# An antibody Fv against a DUF695 protein

A glutamate on an acidic helix marks this site, with aromatic, basic and polar side chains of the starting antibody gathered around it. The target is a DUF695 domain-containing protein from Sphingomonadaceae, possibly a single domain of it.

Target sequence: MTNSNDNSDQPDTPWTFATGEREGIPMLLRVLADPPTEAMQAELPTLVLIQWPFESEDGRMPEEHELAQMVAFEEALVDGMDMGGWGVCVAVLTFGGTREWRCFTPDAERFQEGINEALVGQPVYPLKFAVFDDPAWMALREVQDAIA

Starting Fv: VH: QVQLQQSDAELVKPGASVKISCKASGYFFGTFIVHWAKQKPEQGLEWIGYIALWEDLLKYNEKFKGKATLTADKSSSTAYMQLNSLTSEDSAVYFCKRKQPNHWGQGTTLTVSS VL: DIQMTQSPASLSVSVGETVTITCRASENIDDQLAWYQQKQGKSPQLLVYAADHLFDGVPSRFSGSGSGTQYSLKINSLQSEDFGSYYCQHSYDVSLTFGGGTRLEIK

The predicted pose of the binder on its target:
């Protein structure tokens, strides 16, 4: 148990944090501690993977400047999702020169409109997108199983 | 929306240290950077530095290295700024804020009085 | 570091006048600039973000403009509640830098 109600007047941290490695290469994971209910998941059947490639020799994690840009991106992304109701970010994985955000959304069009609005006034970030149909939320379950 | 609640005003003696808190209230599904700024009475705002709430990420304005120490408690979603070796020049209102433009803390007034 | 130069430092004007406050960056900040109003004893309040986007609830007499290294805040037909201090702030490189501020006073 990494999060607690020691500060009973404060919200719990939203993430379960885990570290690991694959073939000697470090891996960092953040996973929602309290993911949406199954009823809410049924309304979000589309998986969007957002990937940010970075220079990583020997499994090196992002340098301070690039990490700051990744955090700024994530802040805009999740604030936009929360305000607009067009998605939820459930996991963040950093491994092998890529940081990946796993997001669920009602559909790709809603996601595209939402993220474009959320990034108004932001720099151009080096993002790659992949879209999948995942009504069973397997992309979250796989991460949860990996840290169990 | 996340709101930022700062600790109460402080009155301290020269040479002491003080620790100001900035608590994120509300449930938030991501990480973010908490910035700190100083404002002396009837003067402008001066950026002190930032710290991320759930990443190993912090940076100081060079002017404040050694004066300010930024930390965060992930379990309580709280950022802290400790100010060391206080002098009358440190008397000011200190703000925390998020990069999102409309998320400022209410400010913490520090008075350093001999 | 990106330097922000805000002018004028102070301005004495009458209700109903139109004012323009300027902010210059030492490098291109790609419209990543916000304008704030601050009343004495209060936190700054957002007026404009992304150089020219008016924040919800801010009166339409406020407007932002500019690009690259030069930015302006314009206040048409000043009202009595508009007196106070104004700041620009950039967020281009994650670090924050504020302009020196403009104190707007009743003439």
């Amino acid at each position: 148990m990494t999060n607690s109600n020691d500060n009973s007047d404060q919200p719990d941290t939203p993430w379960t944090f885990a570290t690991g490695e694959r073939e000697g290469i470090p891996m960092l994971l953040r996973v929602l501690a309290d993911p949406p209910t199954e009823a809410m998941q049924a309304e979000l059947p589309t998986l969007v993977l957002i990937q940010w490639p970075f220079e990583s020799e020997d499994g090196r994690m992002p340098e301070e400047h690039e990490l700051a840009q990744m955090v700024a991106f994530e802040e805009a992304l999740v604030d936009g999702m929360d305000m607009g109701g067009w998605g939820v970010c459930v996991a963040v994985l950093t491994f092998g020169g890529t940081r990946e955000w796993r997001c669920f959304t009602p559909d790709a069009e809603r996601f595209q409109e939402g993220i474009n609005e959320a990034l108004v006034g932001q720099p151009v970030y080096p993002l790659k997108f992949a879209v999948f149909d995942d009504p069973a939320w397997m992309a979250l379950r796989e991460v949860q199983d990996a840290i169990a | 929306q996340v709101q930022l609640q700062q600790s109460d005003a402080e009155l301290v003696k020269p040479g002491a240290s003080v620790k100001i808190s900035c608590k994120a209230s509300g449930y938030f599904f991501g990480t973010f950077i908490v910035h700190w700024a100083k404002q002396k009475p009837e003067q402008g705002l001066e950026w002190i530095g930032y710290i991320a709430l759930w990443e190993d990420l912090l940076k100081y304005n060079e002017k404040f290295k050694g004066k300010a120490t930024l930390t965060a408690d992930k379990s309580s979603s709280t950022a802290y700024m400790q100010l060391n070796s206080l002098t009358s020049e440190d008397s000011a209102v200190y703000f925390c804020k998020r990069k999102q433009p409309n998320h400022w803390g209410q400010g913490t007034t520090l008075t350093v009085s001999s | 570091d990106i330097q922000m130069t805000q002018s004028p430092a102070s301005l004495s004007v009458s209700v109903g006048e139109t004012v323009t406050i300027t902010c210059r960056a030492s490098e291109n900040i790609d419209d990543q600039l916000a304008w704030y109003q601050q009343k004495q004893g209060k936190s700054p309040q957002l007026l404009v973000y992304a150089a020219d986007h008016l924040f919800d609830g801010v009166p339409s007499r406020f407007s932002g403009s500019g690009s690259g290294t030069q930015y302006s805040l314009k206040i048409n037909s000043l009202q009595s509640e508009d007196f106070g201090s104004y700041y620009c702030q950039h967020s281009y490189d994650v670090s924050l830098t504020f302009g020196g501020g403009t104190r707007l006073e009743i003439k």

All structures and binding outcomes here are computed from modelled complexes, not measured. Numbering is sequential along each chain. Antibody residues are marked heavy-chain or light-chain, and unmarked ones, including that glutamate, Glu75, belong to the target. Each candidate is compared with the baseline, the best design so far.

## The heavy chain at the acidic helix

Heavy-chain p.Gln100Thr, in CDR-H3, versus the baseline: the predicted advantage goes to the baseline. Glutamine packs against Glu75, whereas the shorter threonine only grazes Glu75 and Asp79. Heavy-chain Phe29 picks up Val88, but heavy-chain Leu57 loses Val71, and the mutation is dropped.

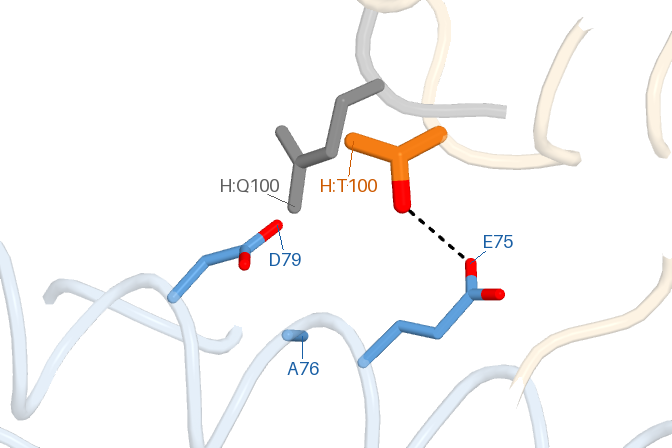
Heavy-chain p.Gln100Thr beside Glu75 and Asp79, with the old side chain gray, the new one orange and target residues blue. Dashes in these pictures mark polar contacts in a single prediction; a bond that most other predictions lack is treated as absent in the text.

Pairing heavy-chain p.Thr31Pro, in CDR-H1, with heavy-chain p.Gln100Thr leaves modelled binding about the same. Proline, which has no amide hydrogen, gives up the backbone hydrogen bond to Glu74 and the packing on Val71, and just brushes Glu75. Heavy-chain Thr100 now hydrogen-bonds to Asp79, perhaps compensating. Neither mutation is kept.

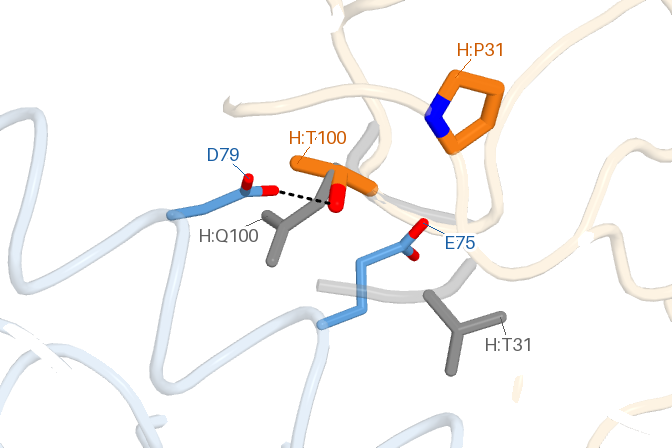
Heavy-chain p.Thr31Pro and p.Gln100Thr near Glu75 and Asp79, with the old binder laid onto the new pose.

## CDR-H1 and CDR-H2 between helix and strands

With heavy-chain p.Phe28Thr in CDR-H1 and p.Trp54Leu in CDR-H2, predicted affinity falls sharply, and no reliable pose emerges. The phenylalanine only skims Pro14, but the tryptophan covers Thr13, Pro14 and Trp15 and hydrogen-bonds to Thr13. Leucine offers neither that broad ring nor a donor, making it the likelier cause, though the mutations are not tested separately.

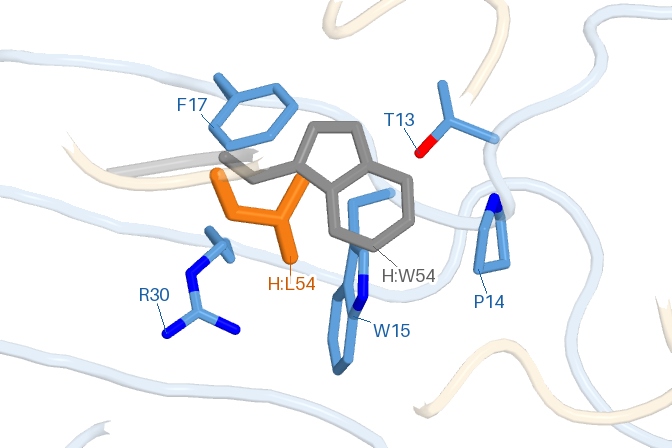
Heavy-chain p.Trp54Leu with Thr13, Pro14, Trp15 and Phe17.

Heavy-chain p.Gly30Ser and p.Glu55Phe together hand the baseline a large predicted advantage, and the candidate cannot be placed with confidence. The CDR-H1 glycine lies lightly against Trp15, Glu74 and Val78. The CDR-H2 glutamate, although close to the like-charged Glu74, forms salt bridges with Arg30 and Arg99 and packs on Leu67 and Val71. Phenylalanine cannot pair with those arginines, and serine may add crowding.

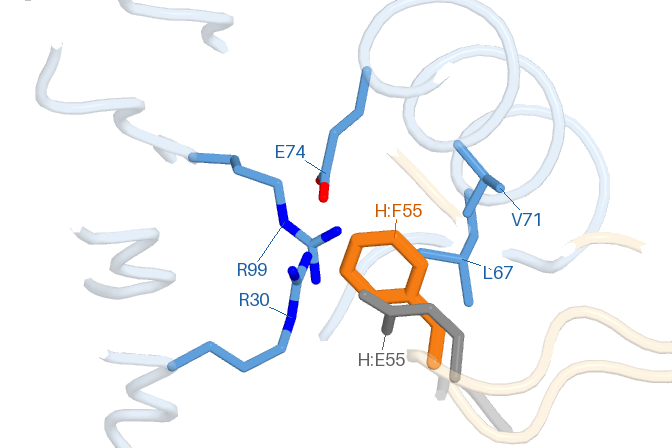
Heavy-chain p.Glu55Phe among Arg30, Arg99 and Glu74, with the variant laid onto the earlier design's pose.

For heavy-chain p.Ile33Asn, the model reports severely impaired binding and no dependable pose. This CDR-H1 isoleucine rests on Val71 in the helix. Asparagine is similar in size but polar, so the result suggests that the contact needs a hydrophobic side chain.

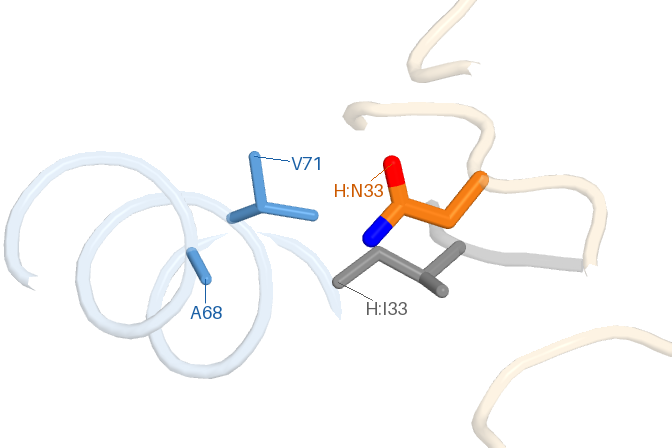
Heavy-chain p.Ile33Asn beside Ala68 and Val71.

Predicted affinity rises with heavy-chain p.Phe29Ser, also in CDR-H1. The phenylalanine packs on Leu32, while serine makes only glancing contact with Trp15, Leu32, Val78, Asp82 and Cys89. Its neighbours gain: heavy-chain Phe28 settles on Pro14, and the heavy-chain Gly30 backbone hydrogen-bonds to Trp15. Removing the ring probably lets the loop seat more closely. This candidate becomes the baseline.

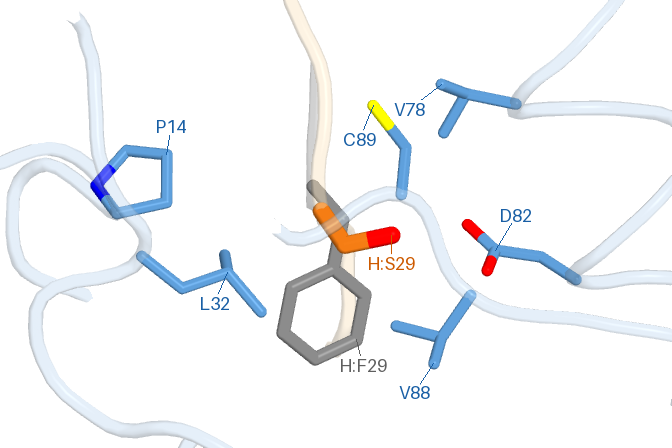
Heavy-chain p.Phe29Ser with Leu32, Val78, Asp82 and Cys89.

## CDR-H3 and the light-chain edge

Heavy-chain p.Gln100Thr with light-chain p.Gln32Leu, in CDR-L1, takes the predicted advantage over that baseline. Where heavy-chain Gln100 simply packs on Glu75, threonine now hydrogen-bonds to it, through the backbone as well. The leucine keeps the contacts with Gly121 and Pro123 and adds Gln122, a plausible fit for a largely nonpolar loop. Both mutations are carried forward. Neither can take sole credit, especially as the same threonine does worse alone in the starting design.

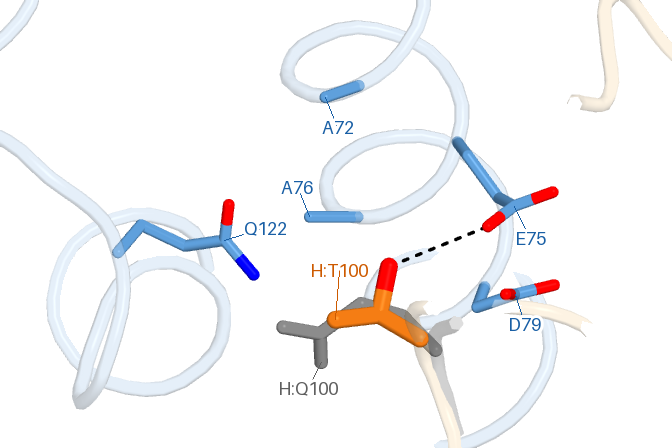
Heavy-chain p.Gln100Thr with Glu75, Asp79 and Gln122.

Modelled binding is impaired by light-chain p.Leu32Arg together with p.Val94Ile in CDR-L3. Arginine retains Gly121 and Pro123 but loses Gln122, and it finds no salt bridge. Isoleucine stays on Ala68 but loses the valine's contact with Gln69. Both larger side chains seem to fit less well, and the baseline stands.

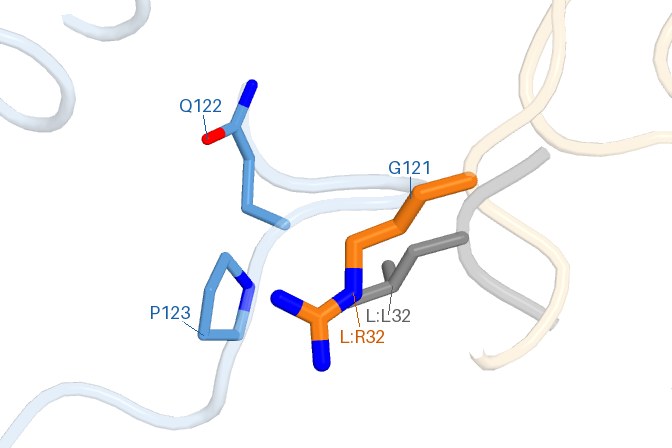
Light-chain p.Leu32Arg against Gly121, Gln122 and Pro123.

Predicted affinity goes up for light-chain p.Asp93His with p.Ser95Glu. Neither CDR-L3 position touches the target consistently, before or after, so contacts do not explain the gain. Moving a negative charge along the loop may alter its shape or its electrostatics near the acidic helix. Both mutations join the baseline.

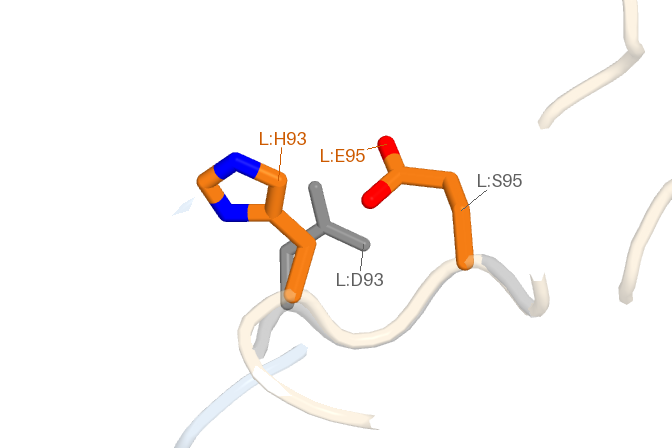
Light-chain p.Asp93His and p.Ser95Glu, with no target residue close enough to be drawn.

Heavy-chain p.Asn102Tyr, in CDR-H3, is roughly tied with the baseline in predicted binding. Asparagine has no lasting target contact, and the longer tyrosine just reaches Val120 and Gly121. Heavy-chain Thr100 meanwhile loses a hydrogen bond to Glu75, which may cancel any benefit. Asparagine stays.

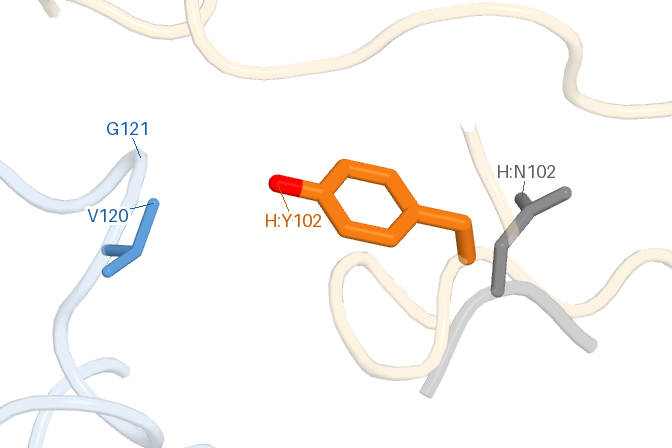
Heavy-chain p.Asn102Tyr near Val120 and Gly121.

The model gives much poorer binding for light-chain p.Tyr92Asp, in CDR-L3. Either side chain makes only marginal contact with Pro123. Heavy-chain Lys99 gains a hydrogen bond to Gln122, and light-chain His93 bonds to and packs on Gln69, while heavy-chain Thr100 loses a hydrogen bond to Glu75 and light-chain Val94 leaves Gln69. These exchanges hardly explain so large a drop. The ring may support the surrounding loops, or the acidic target may disfavor the added charge.

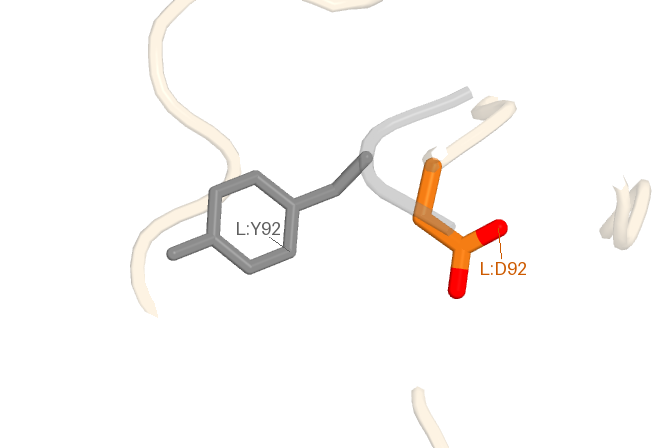
Light-chain p.Tyr92Asp, with no target residue near enough to be shown.

## Heavy-chain loops and their light-chain partners

Predicted affinity goes down with heavy-chain p.Tyr50Phe, in CDR-H2. Both rings only brush Ala68, yet without the hydroxyl, light-chain Val94 loses its packing on Gln69. The hydroxyl may help position CDR-L3, and tyrosine is retained.

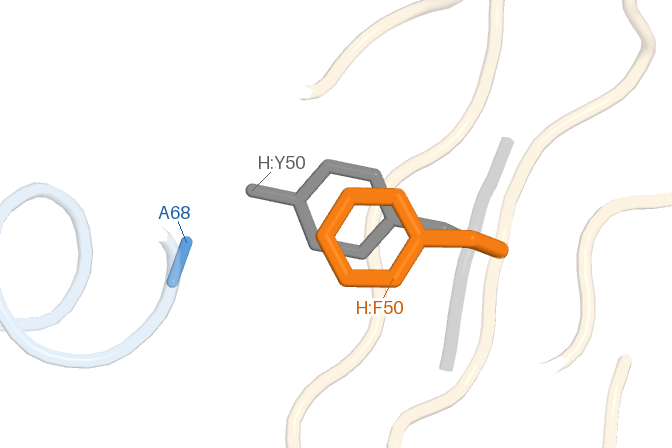
Heavy-chain p.Tyr50Phe beside Ala68.

Heavy-chain p.Gly30Asp with light-chain p.Tyr92Pro leaves the baseline far ahead in predicted binding. The glycine's backbone hydrogen bond to Trp15 disappears, as does the tyrosine's faint contact with Pro123, and neither replacement engages the target steadily. Light-chain His93 gains packing on Gln69, but heavy-chain Thr31 and Thr100 lose hydrogen bonds to Glu74 and Glu75, and heavy-chain Leu57 leaves Val71. Such scattered losses suggest a shifted pose, which either mutation could cause.

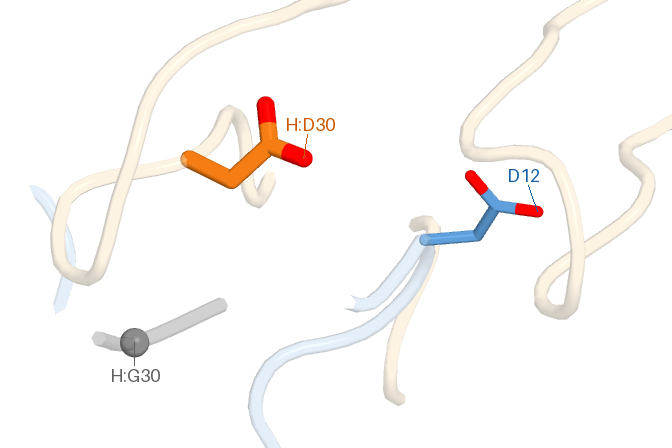
Heavy-chain p.Gly30Asp near Asp12, with the old binder laid onto the new pose.

Modelled binding is heavily impaired by heavy-chain p.Phe28Ile with light-chain p.Tyr92Asp. Isoleucine keeps little of the ring's packing on Pro14, and the aspartate has no steady contact. Heavy-chain Phe32 and Arg98 stop packing on Glu75, and heavy-chain Leu57 on Val71. New contacts from heavy-chain Ile33 to Glu75, heavy-chain Thr100 to Asp79 and light-chain His93 to Gln69 do not appear to compensate. The aspartate alone already causes a large drop, so the isoleucine's share is unknown.

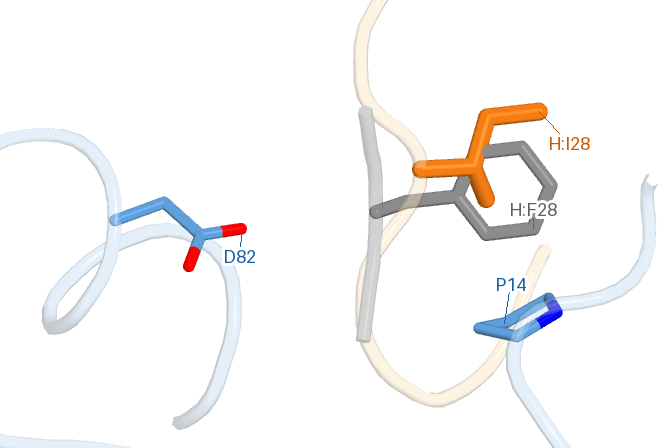
Heavy-chain p.Phe28Ile with Pro14 and Asp82.

Predicted affinity drops steeply for heavy-chain p.Tyr50Trp with light-chain p.Ala50Ser, and the pose becomes uncertain. The tyrosine lies at the edge of Ala68, and the CDR-L2 alanine just meets Val120 and Gly121. Tryptophan lacks the hydroxyl and may be too bulky, while serine brings polarity to a nonpolar spot. Their effects cannot be separated, and neither is kept.

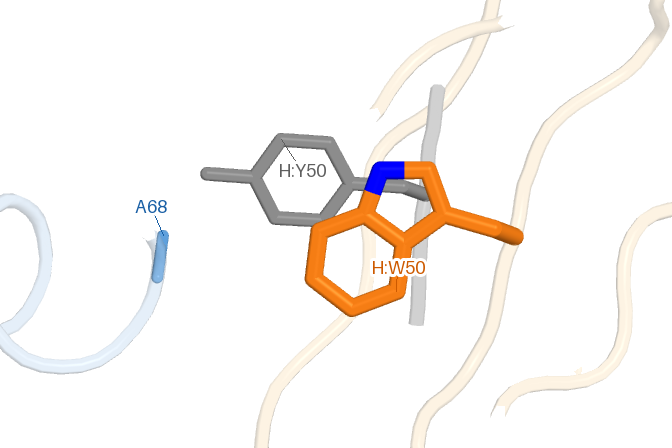
Heavy-chain p.Tyr50Trp beside Ala68.

## The whole interface

The best design carries heavy-chain p.Phe29Ser and p.Gln100Thr with light-chain p.Gln32Leu, p.Asp93His and p.Ser95Glu. Its predicted binding is far better than that of the start, and its interface is modelled with confidence.

Final Fv: VH: QVQLQQSDAELVKPGASVKISCKASGYFSGTFIVHWAKQKPEQGLEWIGYIALWEDLLKYNEKFKGKATLTADKSSSTAYMQLNSLTSEDSAVYFCKRKTPNHWGQGTTLTVSS VL: DIQMTQSPASLSVSVGETVTITCRASENIDDLLAWYQQKQGKSPQLLVYAADHLFDGVPSRFSGSGSGTQYSLKINSLQSEDFGSYYCQHSYHVELTFGGGTRLEIK

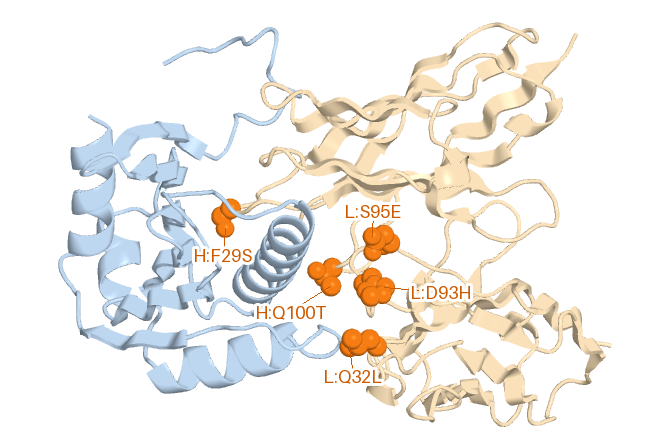
The final complex, with the target pale blue, the binder pale orange and the side chains that differ from the start as orange spheres.

The predictions favor hydrophobic cover on the helix, with heavy-chain Ile33 on Val71, heavy-chain Leu57 on Leu67, Ala68 and Val71, and light-chain Val94 on Ala68 and Gln69. They favor complementary charges, with heavy-chain Glu55 facing Arg30 and Arg99, and heavy-chain Arg98 facing Asp79. Glu75 takes packing from heavy-chain Phe32 and Arg98 and, in the final context, hydrogen bonds from heavy-chain Lys99 and Thr100.

Around Pro14 and Trp15, the favored arrangement is aromatic heavy-chain Phe28 and Trp54 with small heavy-chain Ser29 and Gly30, which seem to let the backbone approach. At the loop from Val120 to Pro123, it is light-chain Leu32, Tyr49 and His53. Many of these preferences rest on paired mutations or modelled contacts alone.

The clearest things to avoid, each disfavored as a single mutation, are restoring the ring at heavy-chain 29, a polar asparagine at heavy-chain 33, removing the hydroxyl of heavy-chain Tyr50, and an aspartate in place of light-chain Tyr92. The predictions favor keeping both tyrosines, however little they touch the target.